Mutating a nanobody against an AsnC/Lrp ligand binding domain

The target is the transcription regulator AsnC/Lrp ligand binding domain-containing protein from Candidatus Bathyarchaeota archaeon.

Target sequence: MRAYILVDIQPGRESDILTHLATVEGIVYADVVHGAFDLVVVLEGDPETIDKTIMRIRRLPYVKKTESMLSFHPTSWEELSYELSSGTMAKSRVERT

Starting nanobody, numbered sequentially along the chain: QVQLVESGGGLVQAGGSLKVSCAASGRTFIAYSFAWFRQAPGKEREFVSGINFSGSTYYADSVKGRFTISRDNTKNTVSLQMDSLKPEDTAVYYCAAALFYKYDLDNPERYSYWGQGTQVTVSS

Modelled complex:
Amino acid sequence: MRAYILVDIQPGRESDILTHLATVEGIVYADVVHGAFDLVVVLEGDPETIDKTIMRIRRLPYVKKTESMLSFHPTSWEELSYELSSGTMAKSRVERT
Amino acid sequence: QVQLVESGGGLVQAGGSLKVSCAASGRTFIAYSFAWFRQAPGKEREFVSGINFSGSTYYADSVKGRFTISRDNTKNTVSLQMDSLKPEDTAVYYCAAALFYKYDLDNPERYSYWGQGTQVTVSS
């Protein structure tokens, strides 16, 4: 499972956040961005680990807010569909981005 | 935000050794993954070696066993020790940095910061 976390950081504290993020498990990539958010953090792991890591990022000093976007792996969609496939719910395949 | 300066390039005889270094400026060195890429005239830039923010190392098959990458988080430097050099290793060597790049490290599009390069020439 992959997650994209948009992070808004207190101005002037960007280096401090990066230092704290170095202690966070599950990060596989990050990028500095411009706009409503300052940083994109990419996580990979099982859903439980990703959830715990998102919560940890939200609690870091100088983090003003976060927005989380979960990317379902095609296997993850298939697993979810098997668990929910008692109804008329349509299955779809989603490419990883 | 991160500046990279390579040093240590030069002329060396085949079978010899050379160490190239990359000095990184900035307060957040520990959050960056680093790689060496090289480009010979008329060839595409190719991955040589990388070391991620956690210290894990990666090597192109053509250099495994001959090259050793290391990082020093106190001096903010990344080094590539090159042993058993061959004429085919002749290239401009570039240091590159990416934020929290964890695995394989071989995608040049993931790197936001690049040094100017240092020439390594291996004579036969």

All structures and binding effects here are computed predictions, not measurements.

1. I'm tempted to drop Phe53Ala + Arg110Pro from the panel. Would that mean missing a better binder? No, drop it; predicted binding declines sharply. In the parent sequence, CDR2's Phe53 grazes target Ile27, while CDR3's Arg110 rests against target Tyr29 and hydrogen-bonds to it through the backbone. The mutant has no reliable placement. Losing a ring or constraining the backbone with proline could each be responsible.

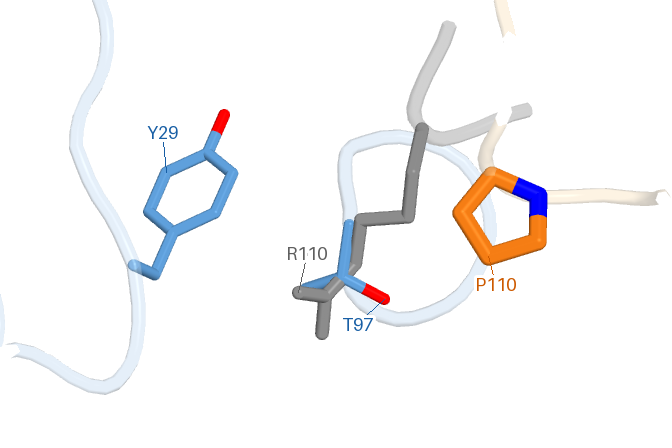
Arg110Pro near target Tyr29 and Thr97, with the old side chain gray, the new one orange and target residues blue. In every panel, a dashed line is a polar contact in that particular model; some don't hold up in repeat predictions, and the text doesn't count them.

2. Would the nanobody bind better or worse after Lys102Leu + Arg110Ile? Much worse, the prediction says. CDR3's Lys102 lies against Val28 in a target strand, and their backbones hydrogen-bond. With both positive residues replaced by hydrophobic ones, no dependable complex emerges, and neither mutation can be blamed alone.

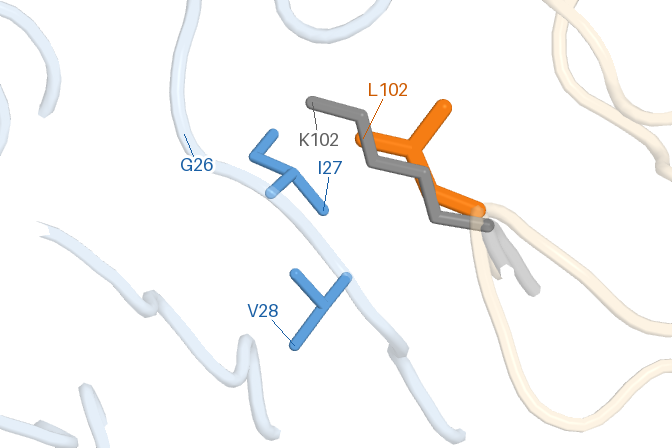
Lys102Leu laid onto the parent pose, near target Gly26, Ile27 and Val28.

3. Is the interaction likely to be reinforced by Arg110Leu alone? No, it is predicted to be badly undermined. Leucine could in principle keep arginine's backbone bond and packing with target Tyr29, yet the nanobody's position becomes uncertain. The contacts do not explain why.

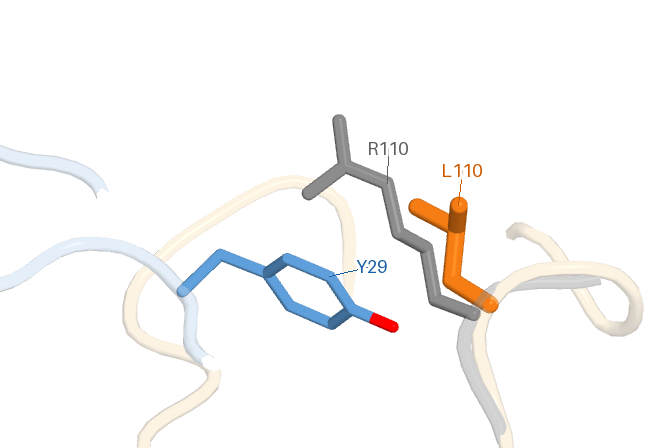
Arg110Leu laid onto the parent pose, beside target Tyr29.

4. Would dropping Ile30Arg mean missing a better binder? No; modelled binding falls steeply. CDR1's Ile30 only brushes Thr19 and Ala22 on a target helix, and the mutant finds no clear docking position. A long, charged side chain may suit this small, uncharged patch poorly.

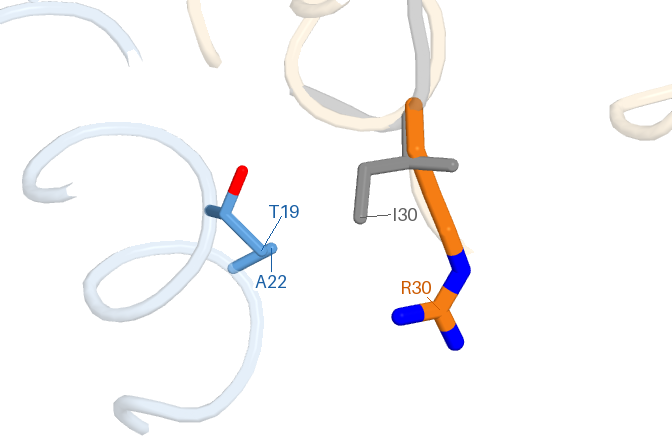
Ile30Arg laid onto the parent pose, near target Thr19 and Ala22.

5. Is binding better or worse after Asp104Gln? Far worse, as computed. CDR3's Asp104 has no lasting contact with the target, so no broken contact explains why removing its charge leaves the complex ill-defined.

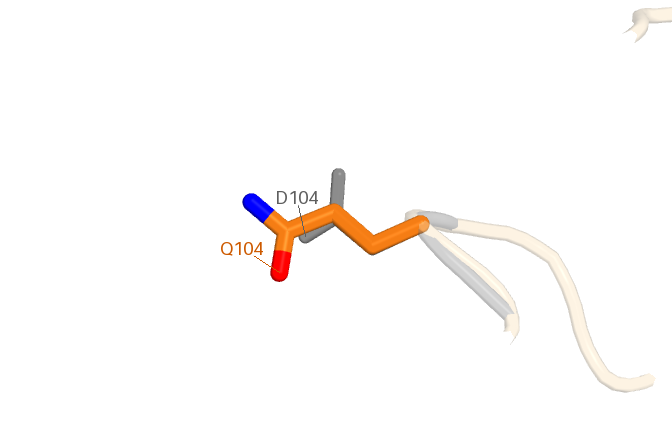
Asp104Gln laid onto the parent pose, with no target residue close enough to draw.

6. Is Glu109Lys likely to strengthen the interaction? No, it is expected to weaken it. CDR3's Glu109 also lacks a steady target partner, yet reversing its charge leaves no trustworthy pose. Any effect may be indirect, through the loop's shape.

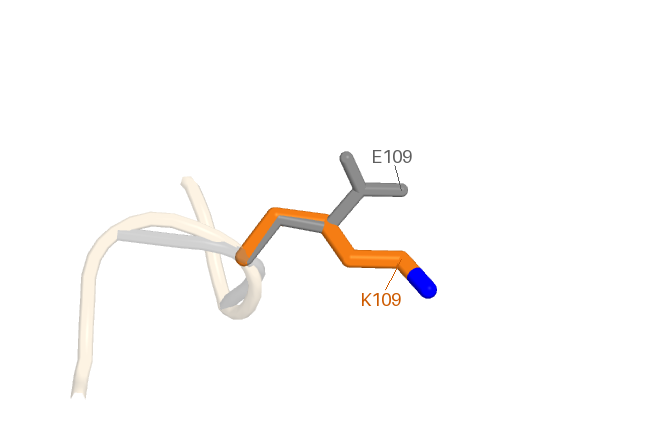
Glu109Lys laid onto the parent pose, with no target residue in range.

7. Would leaving out Lys102Val cost us a better binder? No; predicted binding is far poorer. Lysine's backbone pairing and packing with target Val28 give way to an uncertain placement. Both replacements tried here are shorter, branched and uncharged, so lysine's reach or charge may matter.

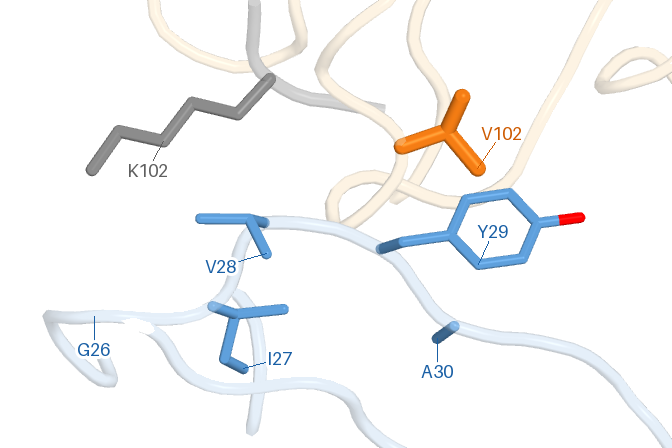
Lys102Val laid onto the parent pose, along target Gly26 to Ala30.

8. Does the nanobody bind better or worse with Ala31Ser + Leu99Gly? Much worse, by prediction. CDR1's Ala31 lightly touches target Leu18, while CDR3's Leu99 packs against target Leu18 and Ala30 and pairs backbones with Ala30. The mutant cannot be placed reliably. Glycine removes a hydrophobic side chain and loosens the loop, a plausible cause, though the mutations are not separated.

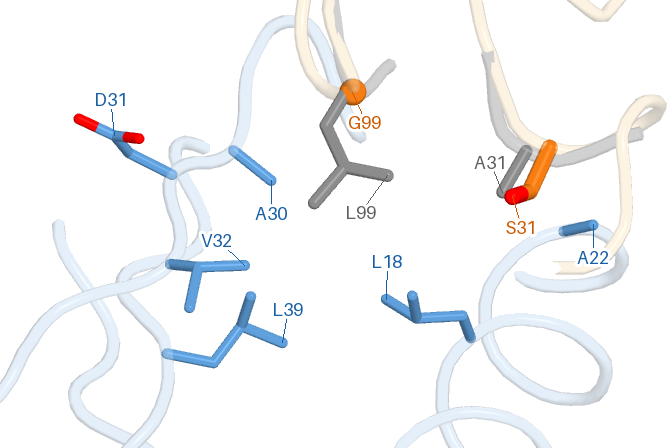
Ala31Ser + Leu99Gly laid onto the parent pose, near target Leu18, Ala22 and Ala30.

9. Is the interaction likely to be reinforced by Phe53Trp? Yes, it is predicted to be reinforced. Where phenylalanine only skims target Ile27, tryptophan settles against Ala22 on the target helix. Its larger ring probably bridges a gap. This design becomes the parent sequence.

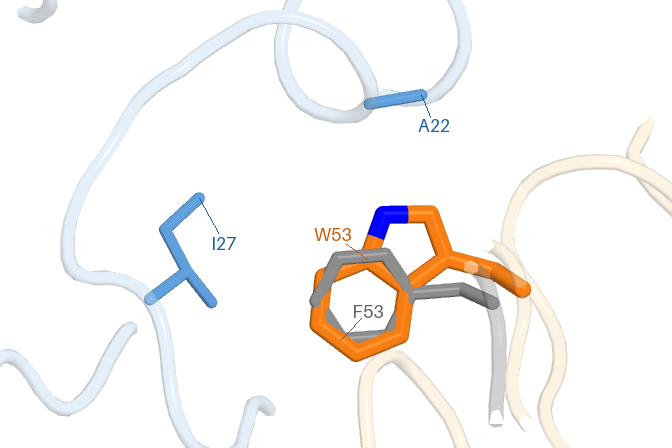
Phe53Trp beside target Ala22 and Ile27.

10. I'm tempted to drop Ser54Thr + Asp104Gln. Would that mean missing a better binder? Yes, keep it; predicted binding improves. Neither position holds a steady target contact before or after, but the nanobody's Trp53 gains a hydrogen bond to the backbone of target Ala22. Thr54 may help orient its neighbour, though neither mutation is isolated. Asp104Gln, harmful by itself in design 5, is at least tolerated here. Both join the parent sequence.

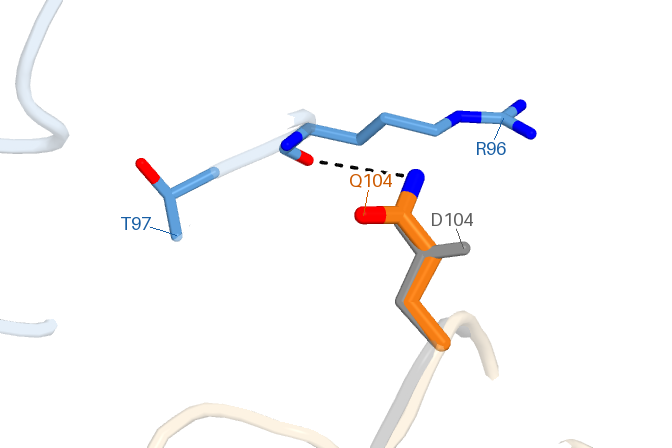
Asp104Gln near target Arg96 and Thr97, with the old binder laid onto the new pose.

11. Would binding be better or worse after Arg27Ile + Tyr103Ala? Far worse, in the model. CDR1's Arg27 touches target Ser15 and CDR3's Tyr103 lies against target Val28; neither replacement keeps its contact. The nanobody shifts, losing Leu99's backbone pairing with target Ala30, Phe100's contact with target Leu18 and Arg110's bond to target Tyr29. Tyr103 may brace CDR3, but either mutation could contribute.

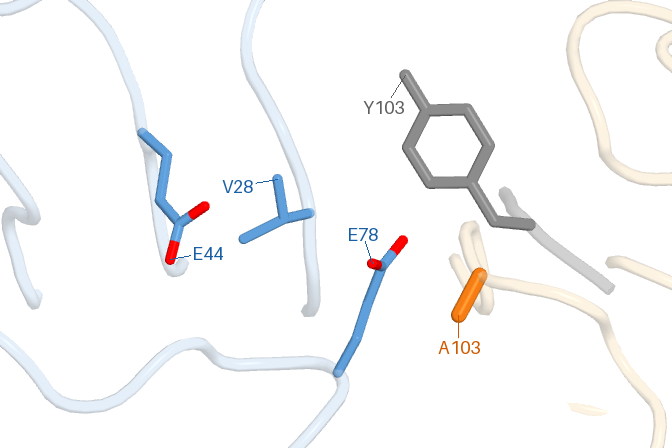
Tyr103Ala with target Val28, Glu44 and Glu78.

12. Is Arg110Leu likely to reinforce the interaction in the present parent sequence? Yes, the prediction is stronger binding. Leucine keeps the backbone bond and packing with target Tyr29 and also reaches target Ser81. The pose shifts: the nanobody's Asp106 hydrogen-bonds to target Tyr82, while its Asn107 rests on that ring and bonds to the backbone of target Ser81. Given design 3, leucine's compact shape seems to help only once other mutations support the complex. It is carried forward.

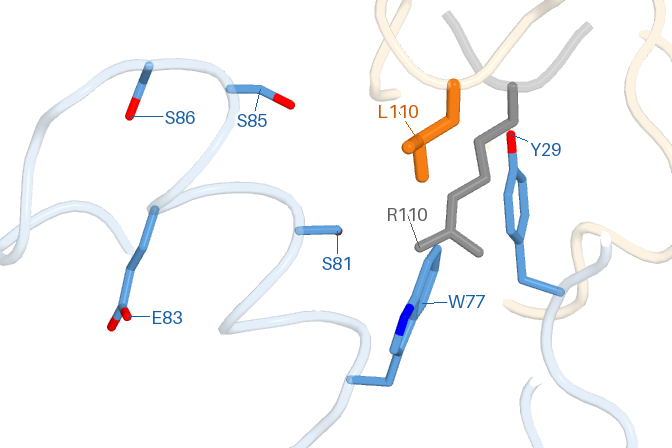
Arg110Leu among target Tyr29, Trp77, Ser81 and Ser85.

13. Would dropping Tyr103Trp lose a better binder? No; computed binding declines greatly. Tyrosine sits against target Val28, whereas tryptophan leaves the docking unresolved. With alanine also faring poorly in design 11, albeit in a pair, this spot may need a ring of about tyrosine's size.

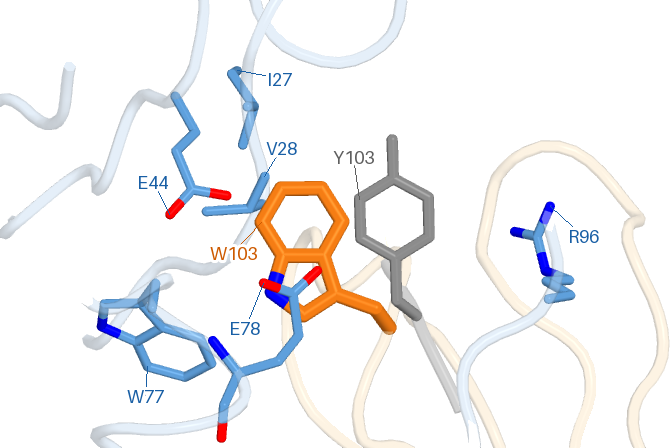
Tyr103Trp laid onto the parent pose, near target Val28, Glu44 and Trp77.

14. Would the nanobody bind better or worse after Phe100Trp? Much worse, as modelled. CDR3's Phe100 nestles between the target's helix (Leu18, Leu21, Ala22) and its Ile27, Tyr29 and Ala30, pairing backbones with Tyr29. No convincing complex remains with tryptophan, probably because this hydrophobic pocket is already full.

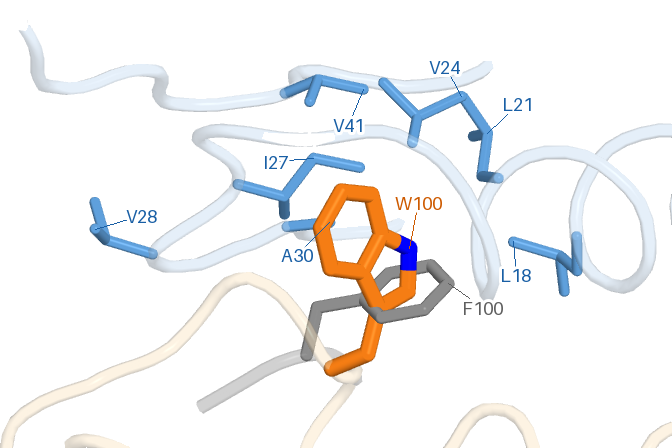
Phe100Trp laid onto the parent pose, among target Leu18, Leu21, Ile27 and Ala30.

15. Is the interaction likely to be reinforced by Arg27Ala? Yes, it is expected to strengthen. Alanine gives up arginine's contact with target Ser15, and the nanobody's Thr28 switches from merely touching that serine to hydrogen-bonding with it. Removing bulk may let CDR1 settle. The Arg27 contact thus looks dispensable, which turns suspicion in design 11 toward Tyr103Ala. Ala27 enters the parent sequence.

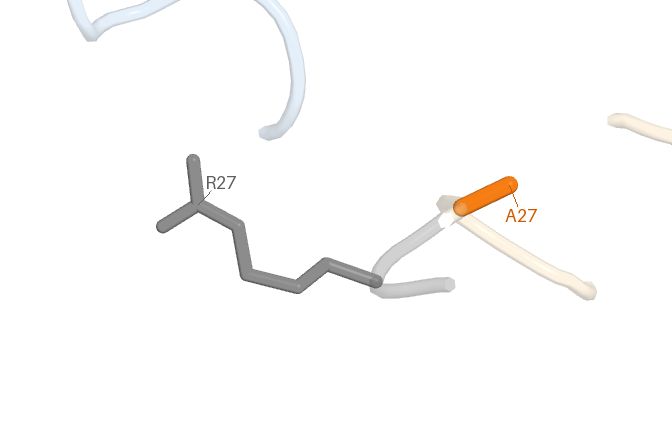
Arg27Ala with the old binder laid onto the new pose and no target residue close enough to draw.

16. Would dropping Asp106Asn mean missing a better binder? No, it is predicted to bind about the same. CDR3's Asp106 bonds to target Tyr82 but lies near the like-charged target Glu78. Asparagine removes that repulsion and trades the Tyr82 bond for packing and a bond to the backbone of target Glu83. The nanobody's Tyr103 and Gln104 gain packing and a hydrogen bond, respectively, with target Glu78. Gains and losses seem to cancel, and the parent sequence keeps Asp106.

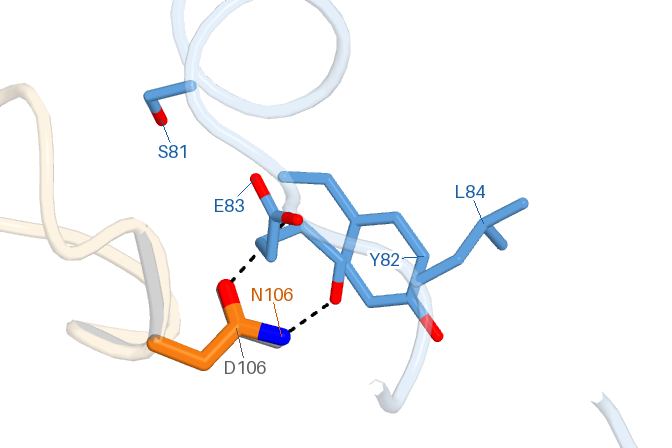
Asp106Asn near target Ser81, Tyr82 and Glu83, with the old binder laid onto the new pose.

The best overall is design 15, carrying Arg27Ala + Phe53Trp + Ser54Thr + Asp104Gln + Arg110Leu. It has a confidently modelled interface and is predicted to bind far better than the starting nanobody.

Final sequence: QVQLVESGGGLVQAGGSLKVSCAASGATFIAYSFAWFRQAPGKEREFVSGINWTGSTYYADSVKGRFTISRDNTKNTVSLQMDSLKPEDTAVYYCAAALFYKYQLDNPELYSYWGQGTQVTVSS

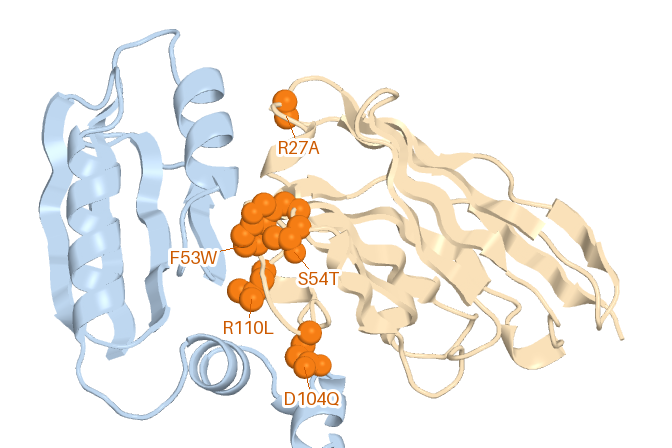
The final complex, with the target pale blue, the nanobody pale orange and the mutated side chains as orange spheres.

The predictions favor a CDR3 that pairs its backbone with the target strand from Val28 to Ala30. Along it, they favor hydrophobic Leu99, pocket-filling Phe100, long, charged Lys102 and aromatic Tyr103. Against the target helix from Ser15 to Ala22, they favor the nanobody's large Trp53 ring, nonpolar Ile30, and a small residue at 27 beside hydrogen-bonding Thr28. With Trp53, Thr54 and Gln104 in place, they also favor Leu110 against target Tyr29 and Ser81, with the polar residues at 106 and 107 reaching the target around Tyr82.

The predictions disfavor tryptophan at nanobody positions 100 and 103, valine at 102, arginine at 30 and lysine at 109, along with the pairs that strip the side chain from 99 or 103. These preferences can depend on the parent sequence: Asp104Gln and Arg110Leu both hurt predicted binding in the starting nanobody, yet both belong to the best design.